# Side-chain changes in a nanobody directed at a bacterial N-succinyltransferase

The target was 2,3,4,5-tetrahydropyridine-2,6-dicarboxylate N-succinyltransferase from unclassified Acidobacteriota, possibly a single domain of the enzyme. Its binding site comprised short strands, adjoining loops and a helix near the C-terminus. All structures and outcomes described here were computed from models of the interface, and none was measured.

Target sequence: MHLSAGSQIGGVLEPVGALPVIVEDDVLIGGNCGLYEGTVLKQRAMIGAGTILTGSTPLYDLVRGEVYRMEGDAPLVIPSDVVVVPGSRAIAAGQGKQWDISIYTPVIKYRDSKTGLSIRLEELLR

Starting nanobody sequence: QVQLVESGGGVVQPGRSLRLSCAASGSTSSIYSMGWYRQAPGKQRELVASIYIAYGSTNYADSVKGRFTISRDNSKNTMYLQMNSLKPEDTAVYYCYAKALVQVGDGWYRATRYWGQGTQVTVSS

Modelled complex:
């Protein structure tokens, strides 16, 4: 599925038995996002522009201090009411560590239910 | 804006079959999932079956697994629910739904659910 703002649902390489991309109600998706196999976006999650979500890339939760991954046949779950944006993580070993290289990873930056701060649709639509 | 029209409901005897249809029109290219809910009198609306368009993956309620099959005809923008071995407990109003990504601002899309009007299925002797 191709979205007009450069965002995409579904992958180019879809092996037999691949988990679908599941997008629940009221999820907001910004431009230039890639939503790929093995991800479940729970209701009202907000996906900031330029975010790539795959089952193979860990999701760092900066609010709770947790890291979420696809495990076995269980998909990577993006929780409800979170804001996900592009981020990066340092490579922890080998040549990447020696060169001080970081690699892309998505991060949870905000959780609306925790602060009583609702990101109003109007603020997002500017 | 997506419009959904169900058809194919009716009255049938236990053990028989029905095939429901759901025709989608309007902004159908943004639909990423379709499916069926049902609601029996005095009960909450429950998911029966769903399909995700990009992968063709399906999901079924336990109560209908092995008896119901959801499918889609891309050339007609129509989704079907084949209901075999019908039981009195399958009696309900069946609602087609679609999930679509709808543009709501500069580069933002919202996952939005649309409903059909419902079609009655009655299984009785």
């Amino acid at each position: 599925m191709h979205l007009s703002a450069g965002s995409q649902i579904g992958g180019v390489l879809e092996p037999v038995g691949a988990l679908p991309v599941i997008v629940e109600d009221d999820v907001l998706i910004g431009g230039n996002c890639g939503l790929y196999e093995g991800t479940v976006l729970k209701q009202r999650a907000m996906i900031g522009a330029g975010t790539i979500l795959t089952g193979s890339t860990p999701l760092y939760d900066l609010v709770r201090g947790e890291v979420y991954r696809m495990e076995g046949d269980a998909p990577l779950v993006i929780p409800s009411d979170v804001v996900v944006v592009p981020g990066s993580r340092a490579i922890a070993a080998g040549q990447g560590k020696q060169w001080d290289i970081s690699i892309y990873t998505p991060v949870i930056k905000y959780r609306d239910s925790k602060t009583g701060l609702s990101i109003r649709l109007e603020e997002l639509l500017r | 804006q997506v419009q959904l029209v169900e058809s194919g409901g009716g009255v049938v005897q236990p053990g028989r079959s029905l095939r429901l249809s759901c025709a989608a029109s309007g902004s159908t290219s943004s639909i990423y999932s379709m499916g069926w809910y049902r609601q029996a009198p005095g009960k909450q609306r429950e998911l029966v079956a769903s399909i995700y368009i990009a992968y063709g993956s399906t999901n079924y309620a336990d109560s209908v697994k092995g008896r119901f099959t959801i499918s889609r005809d891309n050339s007609k923008n129509t989704m079907y629910l084949q209901m075999n071995s019908l039981k009195p407990e399958d009696t309900a109003v069946y609602y087609c739904y679609a999930k679509a990504l709808v543009q709501v601002g500069d580069g933002w899309y919202r996952a939005t659910r649309y409903w059909g009007q419902g079609t009655q299925v009655t299984v009785s002797s």

Numbering is sequential along each chain and follows no antibody scheme. In the starting model, the binder's CDR3 loop paired through its backbone with the target's Asp26–Ile29 strand, while CDR1 and CDR2 lay around the target's Pro20–Val23 loop. Each trial was compared with its parent, the best design up to that point.

## Trial 1: Ser57→Thr and Val104→Ile

Applied to the starting binder, Ser57→Thr and Val104→Ile were predicted to be detrimental to binding. In CDR2, Ser57 had rested against target Pro20, which threonine only grazed. In CDR3, isoleucine remained as distant from target Leu28 as valine had been, and binder Tyr55 lost contact with target Gly10. The added carbon thus brought no new packing, and the parent was kept.

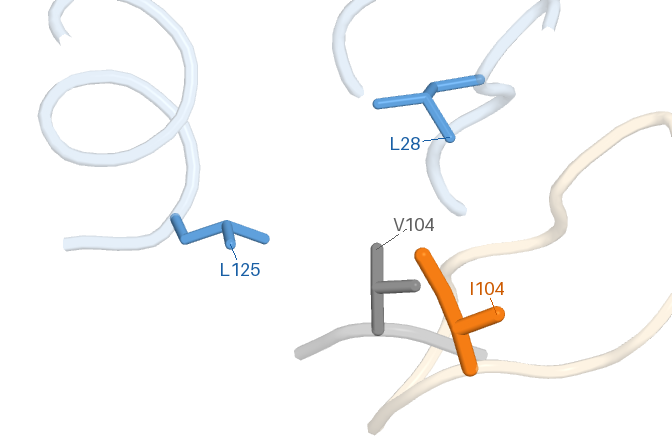
Val104→Ile near target Leu28 and Leu125, with the old side chain gray, the new one orange and target residues blue. Dashes in these pictures mark polar contacts in a single prediction; the discussion ignores those that don't recur across predictions.

## Trial 2: Tyr32→Gln, Tyr55→Phe and Val104→Thr

Tyr32→Gln, Tyr55→Phe and Val104→Thr together probably caused a large loss in predicted affinity. The variant could not be placed reliably and was discarded. In the parent, Tyr32 of CDR1 lay against target Met1 and Val23 and hydrogen-bonded to the Val23 backbone, while Tyr55 of CDR2 hydrogen-bonded to target Glu37. Removing the first ring or the second hydroxyl may have mattered more than changing peripheral Val104.

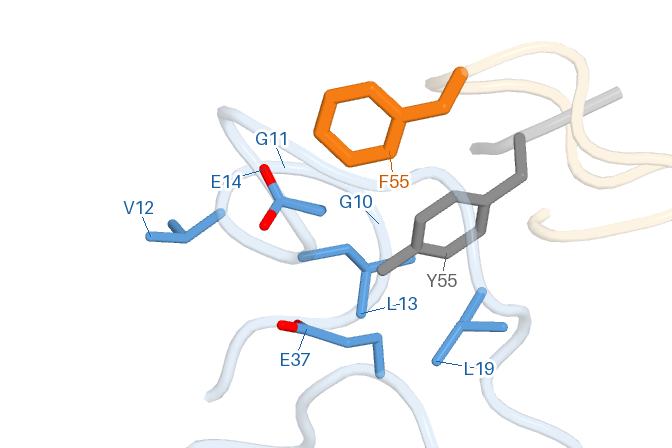
Tyr55→Phe, with target Gly10–Glu14, Leu19 and Glu37.

## Trial 3: Tyr32→Arg and Ala111→Leu

Introducing Tyr32→Arg and Ala111→Leu sharply lowered predicted affinity. No dependable binding mode emerged, and the parent stood. Arginine put a charge where the ring had covered nonpolar target residues. Binder Ala111 had formed backbone hydrogen bonds with target Asp26 and Val27, with its methyl against Val27, so leucine may have crowded this close pairing.

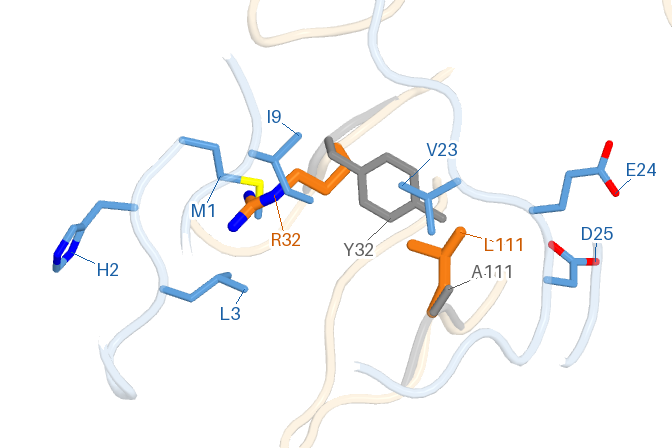
Tyr32→Arg and Ala111→Leu laid onto the parent's pose, with target Met1–Leu3, Ile9 and Val23–Asp25.

## Trial 4: Leu101→Phe and Arg110→His

The computed verdict on Leu101→Phe with Arg110→His was reduced binding. In CDR3, phenylalanine kept leucine's contacts with target Leu3, Ile9 and Ile29 and also reached Val23. Histidine stayed against target Asp26 and Leu28 and hydrogen-bonded to Asp26, but binder Arg113 no longer nestled against target Asp25. Losing a positive charge beside these aspartates may have outweighed the added packing. Neither change was retained.

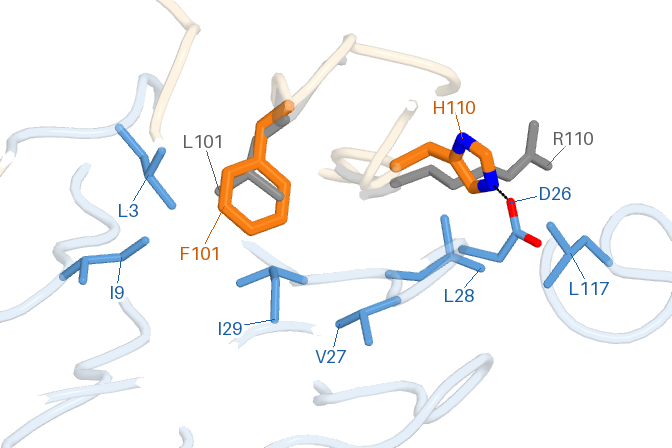
Leu101→Phe and Arg110→His, with target Leu3, Ile9 and Asp26–Ile29.

## Trial 5: Ser30→Asn and Tyr109→Gly

Ser30→Asn and Tyr109→Gly were predicted to be roughly neutral for binding. Position 30 in CDR1 stayed at the fringe, near target Met1 and now Leu3. Glycine gave up the tyrosine's contact with target Ala5, but kept the backbone bond to target Ile29 and added one to Ser4. The backbone at 109 therefore seemed more important than the ring. The parent remained.

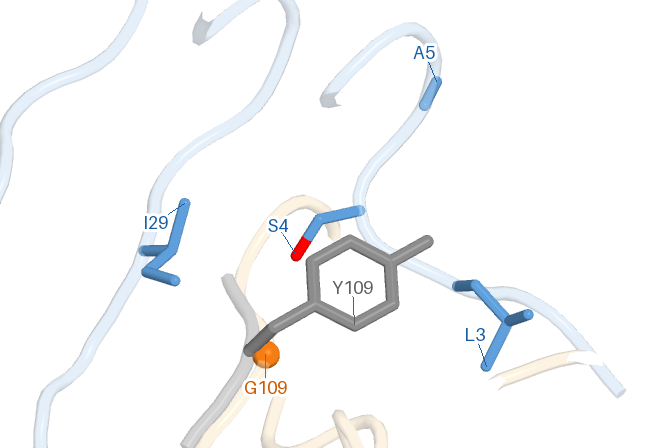
Tyr109→Gly, with target Leu3, Ser4, Ala5 and Ile29.

## Trial 6: Ser57→Thr and Tyr109→Phe

Ser57→Thr with Tyr109→Phe probably made no real difference to predicted affinity, and the pair was not adopted. Threonine again loosened the contact with target Pro20. Phenylalanine lay against target Leu3 and Ser4 instead of Ala5 and preserved the backbone bond to Ile29, suggesting that the hydroxyl was dispensable in this parent.

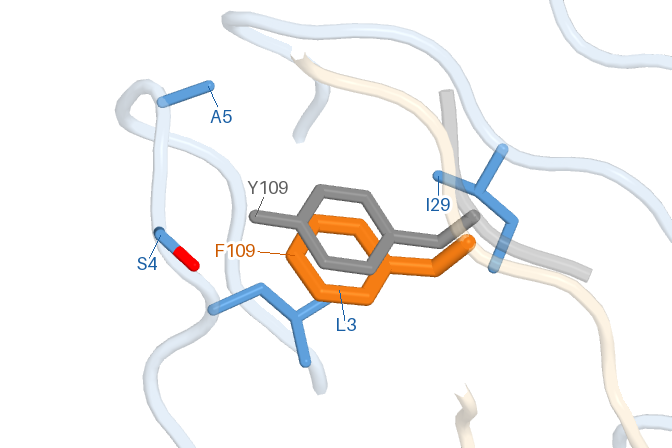
Tyr109→Phe, with target Leu3, Ser4, Ala5 and Ile29.

## Trial 7: Tyr32→Ser and Tyr109→Trp

Introducing Tyr32→Ser and Tyr109→Trp lowered predicted affinity. The variant's position on the target was uncertain, and it was dropped. Serine was probably too short to cover target Met1 and Val23, while tryptophan may have been too large beside the backbone pairing with target Ile29.

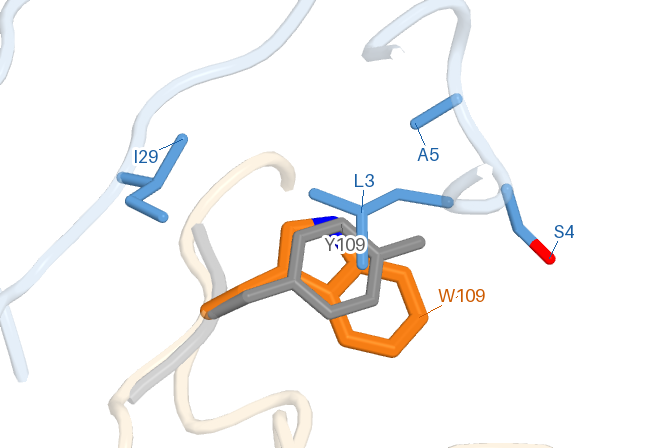
Tyr109→Trp, with target Leu3, Ser4, Ala5 and Ile29.

## Trial 8: Leu101→Phe and Gln103→Glu

For Leu101→Phe with Gln103→Glu, the computed verdict was improved binding. Phenylalanine again extended the hydrophobic cluster of target Leu3, Ile9 and Ile29 to Val23, and binder Trp108 again reached target Gly48. Position 103 made no lasting contact with either side chain. Fuller packing was the likely explanation, which would implicate His110 in trial 4, although an electrostatic contribution from Glu103 was not excluded. This variant became the parent.

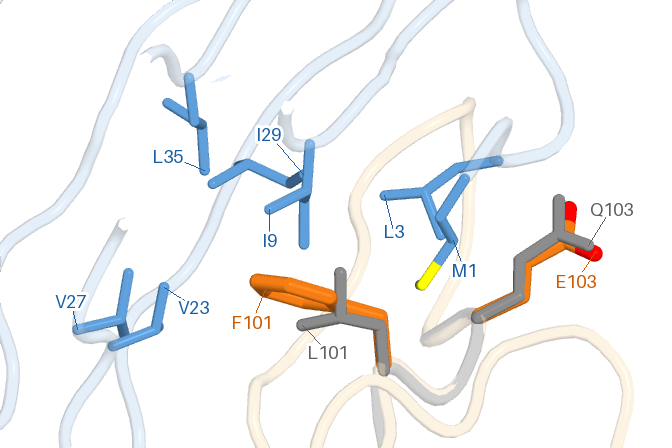
Leu101→Phe and Gln103→Glu, with target Met1, Leu3, Ile9, Val23, Val27 and Ile29.

## Trial 9: Asp106→Val and Ala111→Leu

Applied to the new parent, Asp106→Val and Ala111→Leu were predicted to be highly detrimental. The variant had no reliable placement and was set aside. Asp106 in CDR3 had touched target Leu125, a plausible neighbour for valine. Leu111 had now appeared in two large losses, consistent with limited room against target Val27.

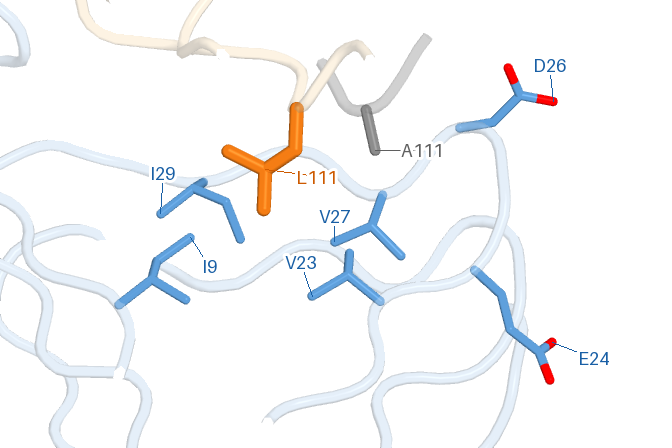
Ala111→Leu, with target Ile9, Val23, Glu24, Asp26, Val27 and Ile29.

## Trial 10: Gly107→Gln and Ala111→Tyr

Gly107→Gln with Ala111→Tyr probably cost much of the predicted affinity. The modelled complex was unreliable, and the parent was kept. Gly107 had skimmed target Ile29–Gly31, and Ala111 had sat tightly on the target strand. Both replacements added bulk where the chains ran close, so either could have disrupted the pairing.

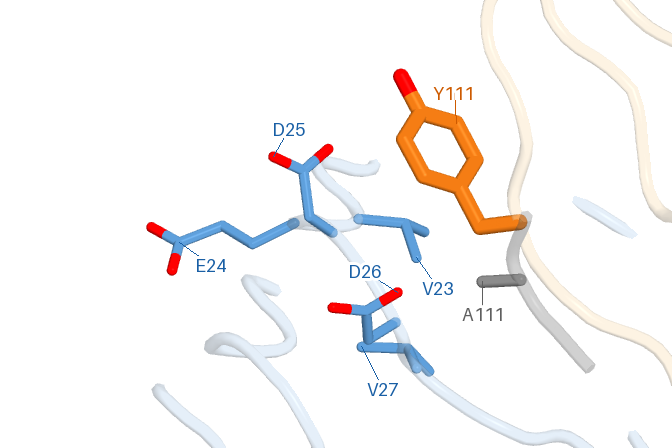
Ala111→Tyr, with target Val23–Val27.

## Trial 11: Val104→Trp and Trp108→Gln

Introducing Val104→Trp and Trp108→Gln greatly lowered predicted affinity. No convincing complex was obtained, and both changes were discarded. Trp108 in CDR3 had spanned target Leu28–Gly30, Ile47, Gly48, Leu121 and Leu124. Glutamine was probably too small and polar for this broad surface, and a tryptophan at marginal position 104 did not compensate.

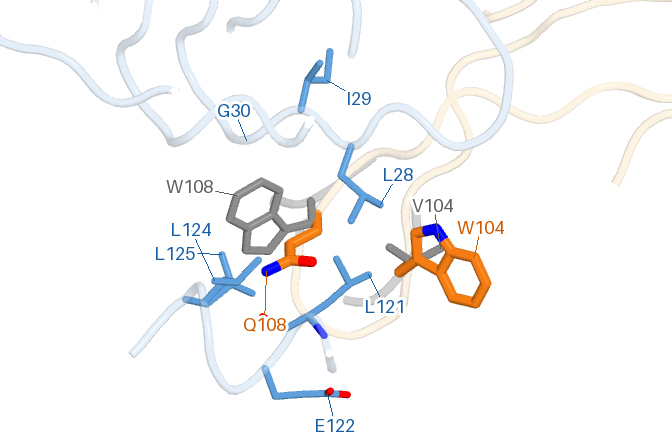
Trp108→Gln and Val104→Trp laid onto the parent's pose, with target Leu28–Gly30, Leu121, Leu124 and Leu125.

## Trial 12: Thr58→Ile, Lys99→Leu and Gly105→Leu

The computed verdict on Thr58→Ile, Lys99→Leu and Gly105→Leu was improved binding. Position 58 in CDR2 stayed off the interface. In CDR3, Leu99 lightly touched target Val23 and Asp25, as lysine had, and Leu105 newly approached target Leu121. Binder Tyr52 gained a hydrogen bond to the target Val23 backbone, and binder Tyr55 regained its bond to target Glu37. Nonpolar side chains may have suited the rim of the site, but no single change could be credited. All three were carried forward.

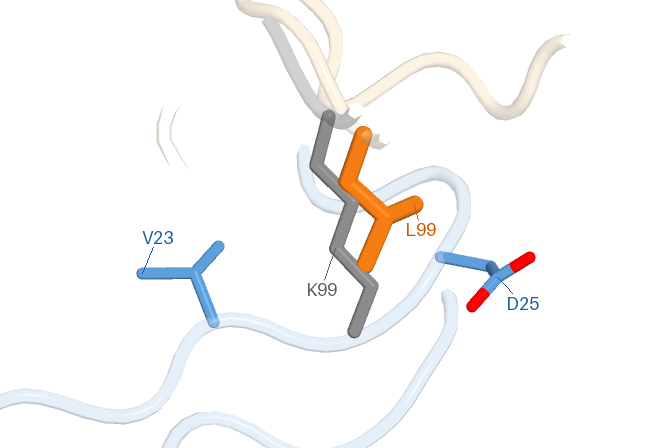
Lys99→Leu, with target Val23 and Asp25.

## Trial 13: Tyr52→Arg, Tyr55→Arg and Tyr109→Phe

Tyr52→Arg, Tyr55→Arg and Tyr109→Phe were predicted to be strongly detrimental. The binding mode became uncertain, and the parent stood. The CDR2 tyrosines had covered target Pro20–Ile22, a nonpolar stretch probably ill suited to arginine despite nearby Glu14 and Glu37. Phe109 had seemed tolerable earlier, although in this parent Tyr109 hydrogen-bonded to target Ser4.

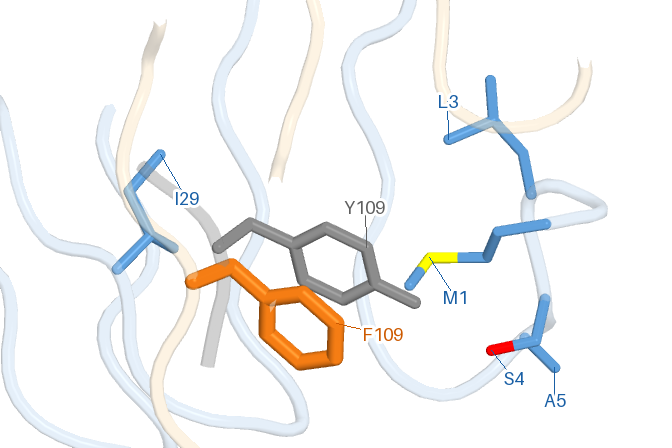
Tyr109→Phe, with target Met1, Leu3, Ser4, Ala5 and Ile29.

## Trial 14: Trp108→Phe and Arg113→Lys

Trp108→Phe with Arg113→Lys probably produced a large loss in predicted affinity. The variant could not be positioned with confidence and was dropped. Both changes were conservative, but phenylalanine offered less surface to target Leu28–Gly30 and Met46–Gly48, and lysine lacked the guanidinium group that had formed a salt bridge with target Asp25. Either could have been responsible.

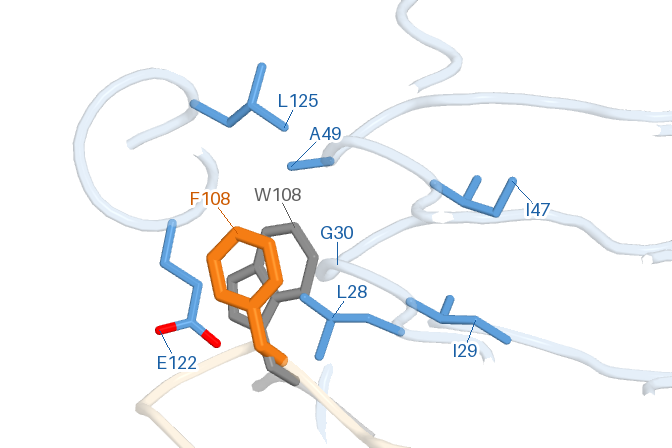
Trp108→Phe, with target Leu28–Gly30, Ile47, Ala49, Glu122 and Leu125.

## Trial 15: Tyr55→Asn, Gly107→Asn and Arg113→Asn

Introducing Tyr55→Asn, Gly107→Asn and Arg113→Asn markedly lowered predicted affinity. The binder settled in a different position. Asn55 merely brushed target Gly11, abandoning Pro20, Val21 and Glu37. Asn107 kept the backbone bond to target Gly31, while Asn113 exchanged the Asp25 salt bridge for contact with target Val23. Binder Tyr32 lost its hold on target Met1 and Val23. New contacts, including a salt bridge from binder Arg110 to target Asp26, apparently did not compensate, and the parent was kept.

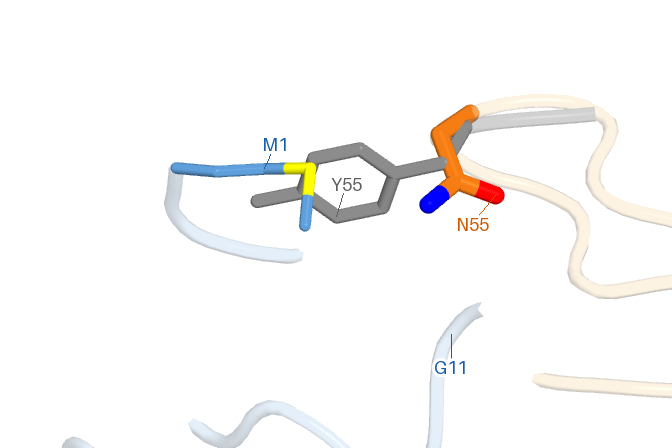
Tyr55→Asn with the parent laid onto the new pose, showing target Met1 and Gly11.

## Trial 16: Thr28→Ile and Gly56→Asp

For Thr28→Ile with Gly56→Asp, the computed verdict was improved binding. Neither position, in CDR1 and CDR2 respectively, engaged the target before or after. Binder Tyr32 reached target Ile9 and moved its hydrogen bond from the Val23 backbone to that of Val21. Binder Tyr52 gained target Pro20 but lost its Val23 bond, and binder Tyr55 lost packing against target Val21. The contacts did not clearly explain the gain, which may have been indirect. This variant became the parent.

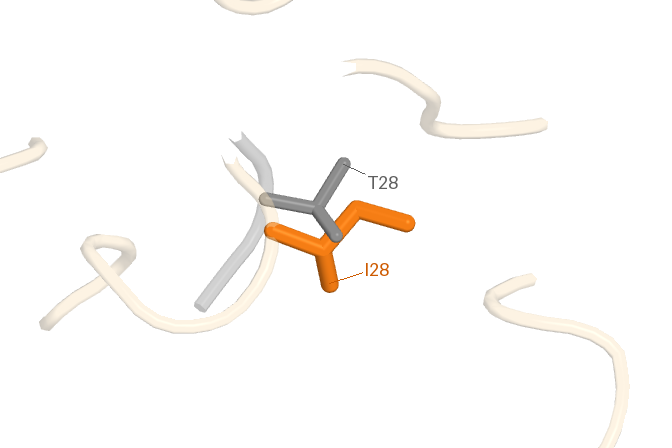
Thr28→Ile, with no target residue close enough to be drawn.

## Trial 17: Gly107→Ala, Tyr109→Met and Arg110→Leu

Applied to this parent, Gly107→Ala, Tyr109→Met and Arg110→Leu were predicted to be detrimental. Alanine lost the backbone bond to target Gly31. Methionine kept target Leu3 and the Ile29 backbone bond but gave up the hydrogen bonds to Ser4. Leucine still touched target Asp26 and Leu28, without a charge to complement the aspartate. The preceding trial's rearrangement also reversed. The lost polar interactions plausibly explained the decline, and the changes were dropped.

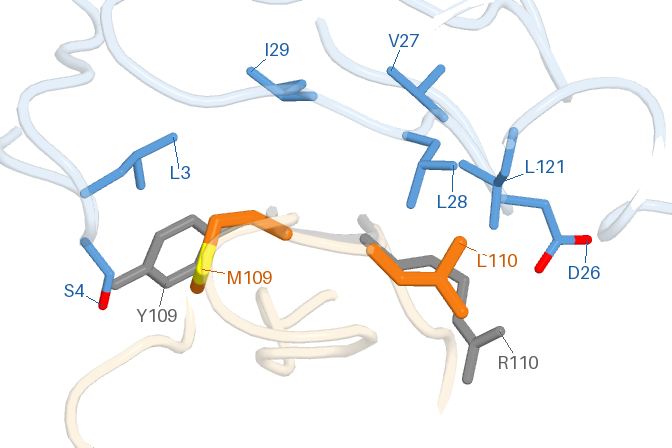
Tyr109→Met and Arg110→Leu, with target Leu3, Ser4 and Asp26–Ile29.

## Trial 18: Ser30→Asn and Tyr109→Trp

Ser30→Asn with Tyr109→Trp probably brought a large loss in predicted affinity. No trustworthy placement was found, and the parent remained. Asn30, at the fringe near target Met1, had belonged to a neutral pair in trial 5. Suspicion therefore fell on tryptophan, which could not reproduce the tyrosine hydroxyl's bonding near target Ser4 and may again have been too bulky.

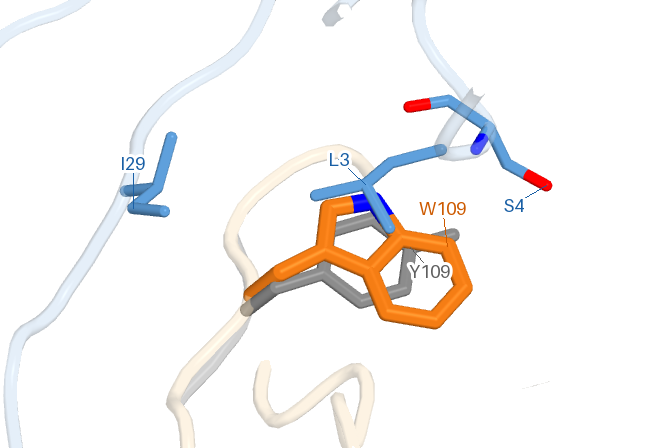
Tyr109→Trp laid onto the parent's pose, with target Leu3, Ser4 and Ile29.

## Final design

The best design came from trial 16 and carried Thr28→Ile, Gly56→Asp, Thr58→Ile, Lys99→Leu, Leu101→Phe, Gln103→Glu and Gly105→Leu. It was predicted to bind far better than the starting nanobody, with a confidently modelled interface in which binder Leu99 rested against target Val23 and binder Leu105 against target Leu124.

Final sequence: QVQLVESGGGVVQPGRSLRLSCAASGSISSIYSMGWYRQAPGKQRELVASIYIAYDSINYADSVKGRFTISRDNSKNTMYLQMNSLKPEDTAVYYCYALAFVEVLDGWYRATRYWGQGTQVTVSS

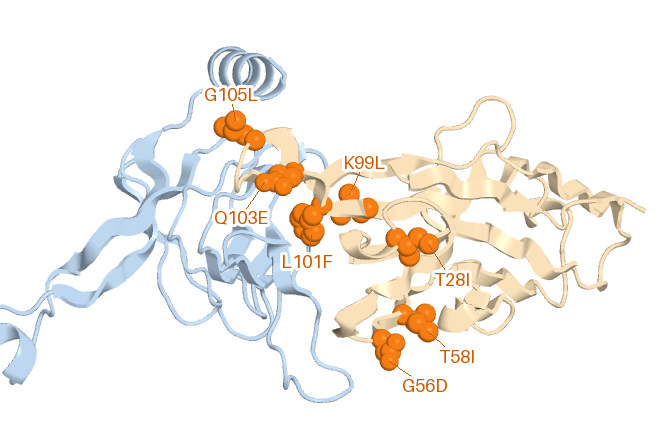
The final complex, with the target pale blue, the binder pale orange and side chains that differ from the start as orange spheres.

## What the target favored

The predictions favored a CDR3 backbone paired along target Asp26–Gly31, with glycine at binder position 107 and alanine at 111. Around this pairing, they favored phenylalanine at binder 101 for the hydrophobic patch of target Leu3, Ile9, Val23 and Ile29, and tryptophan at 108 for the surface between target Leu28 and Ile47. Arginines at binder 110 and 113 complemented target Asp26 and Asp25, and tyrosines at binder 32, 52 and 55 covered the target's Pro20–Val23 loop. Binder 109 was more permissive, at least early on, although its tyrosine ultimately hydrogen-bonded to target Ser4. Leucines at binder 99 and 105 fitted the nonpolar rim.

The predictions disfavored designs with added bulk at binder 107 or 111, tryptophan at 109, or replacements for Trp108, the two arginines or the tyrosines at 32, 52 and 55. Because every trial combined changes, these preferences remain inferences about individual positions.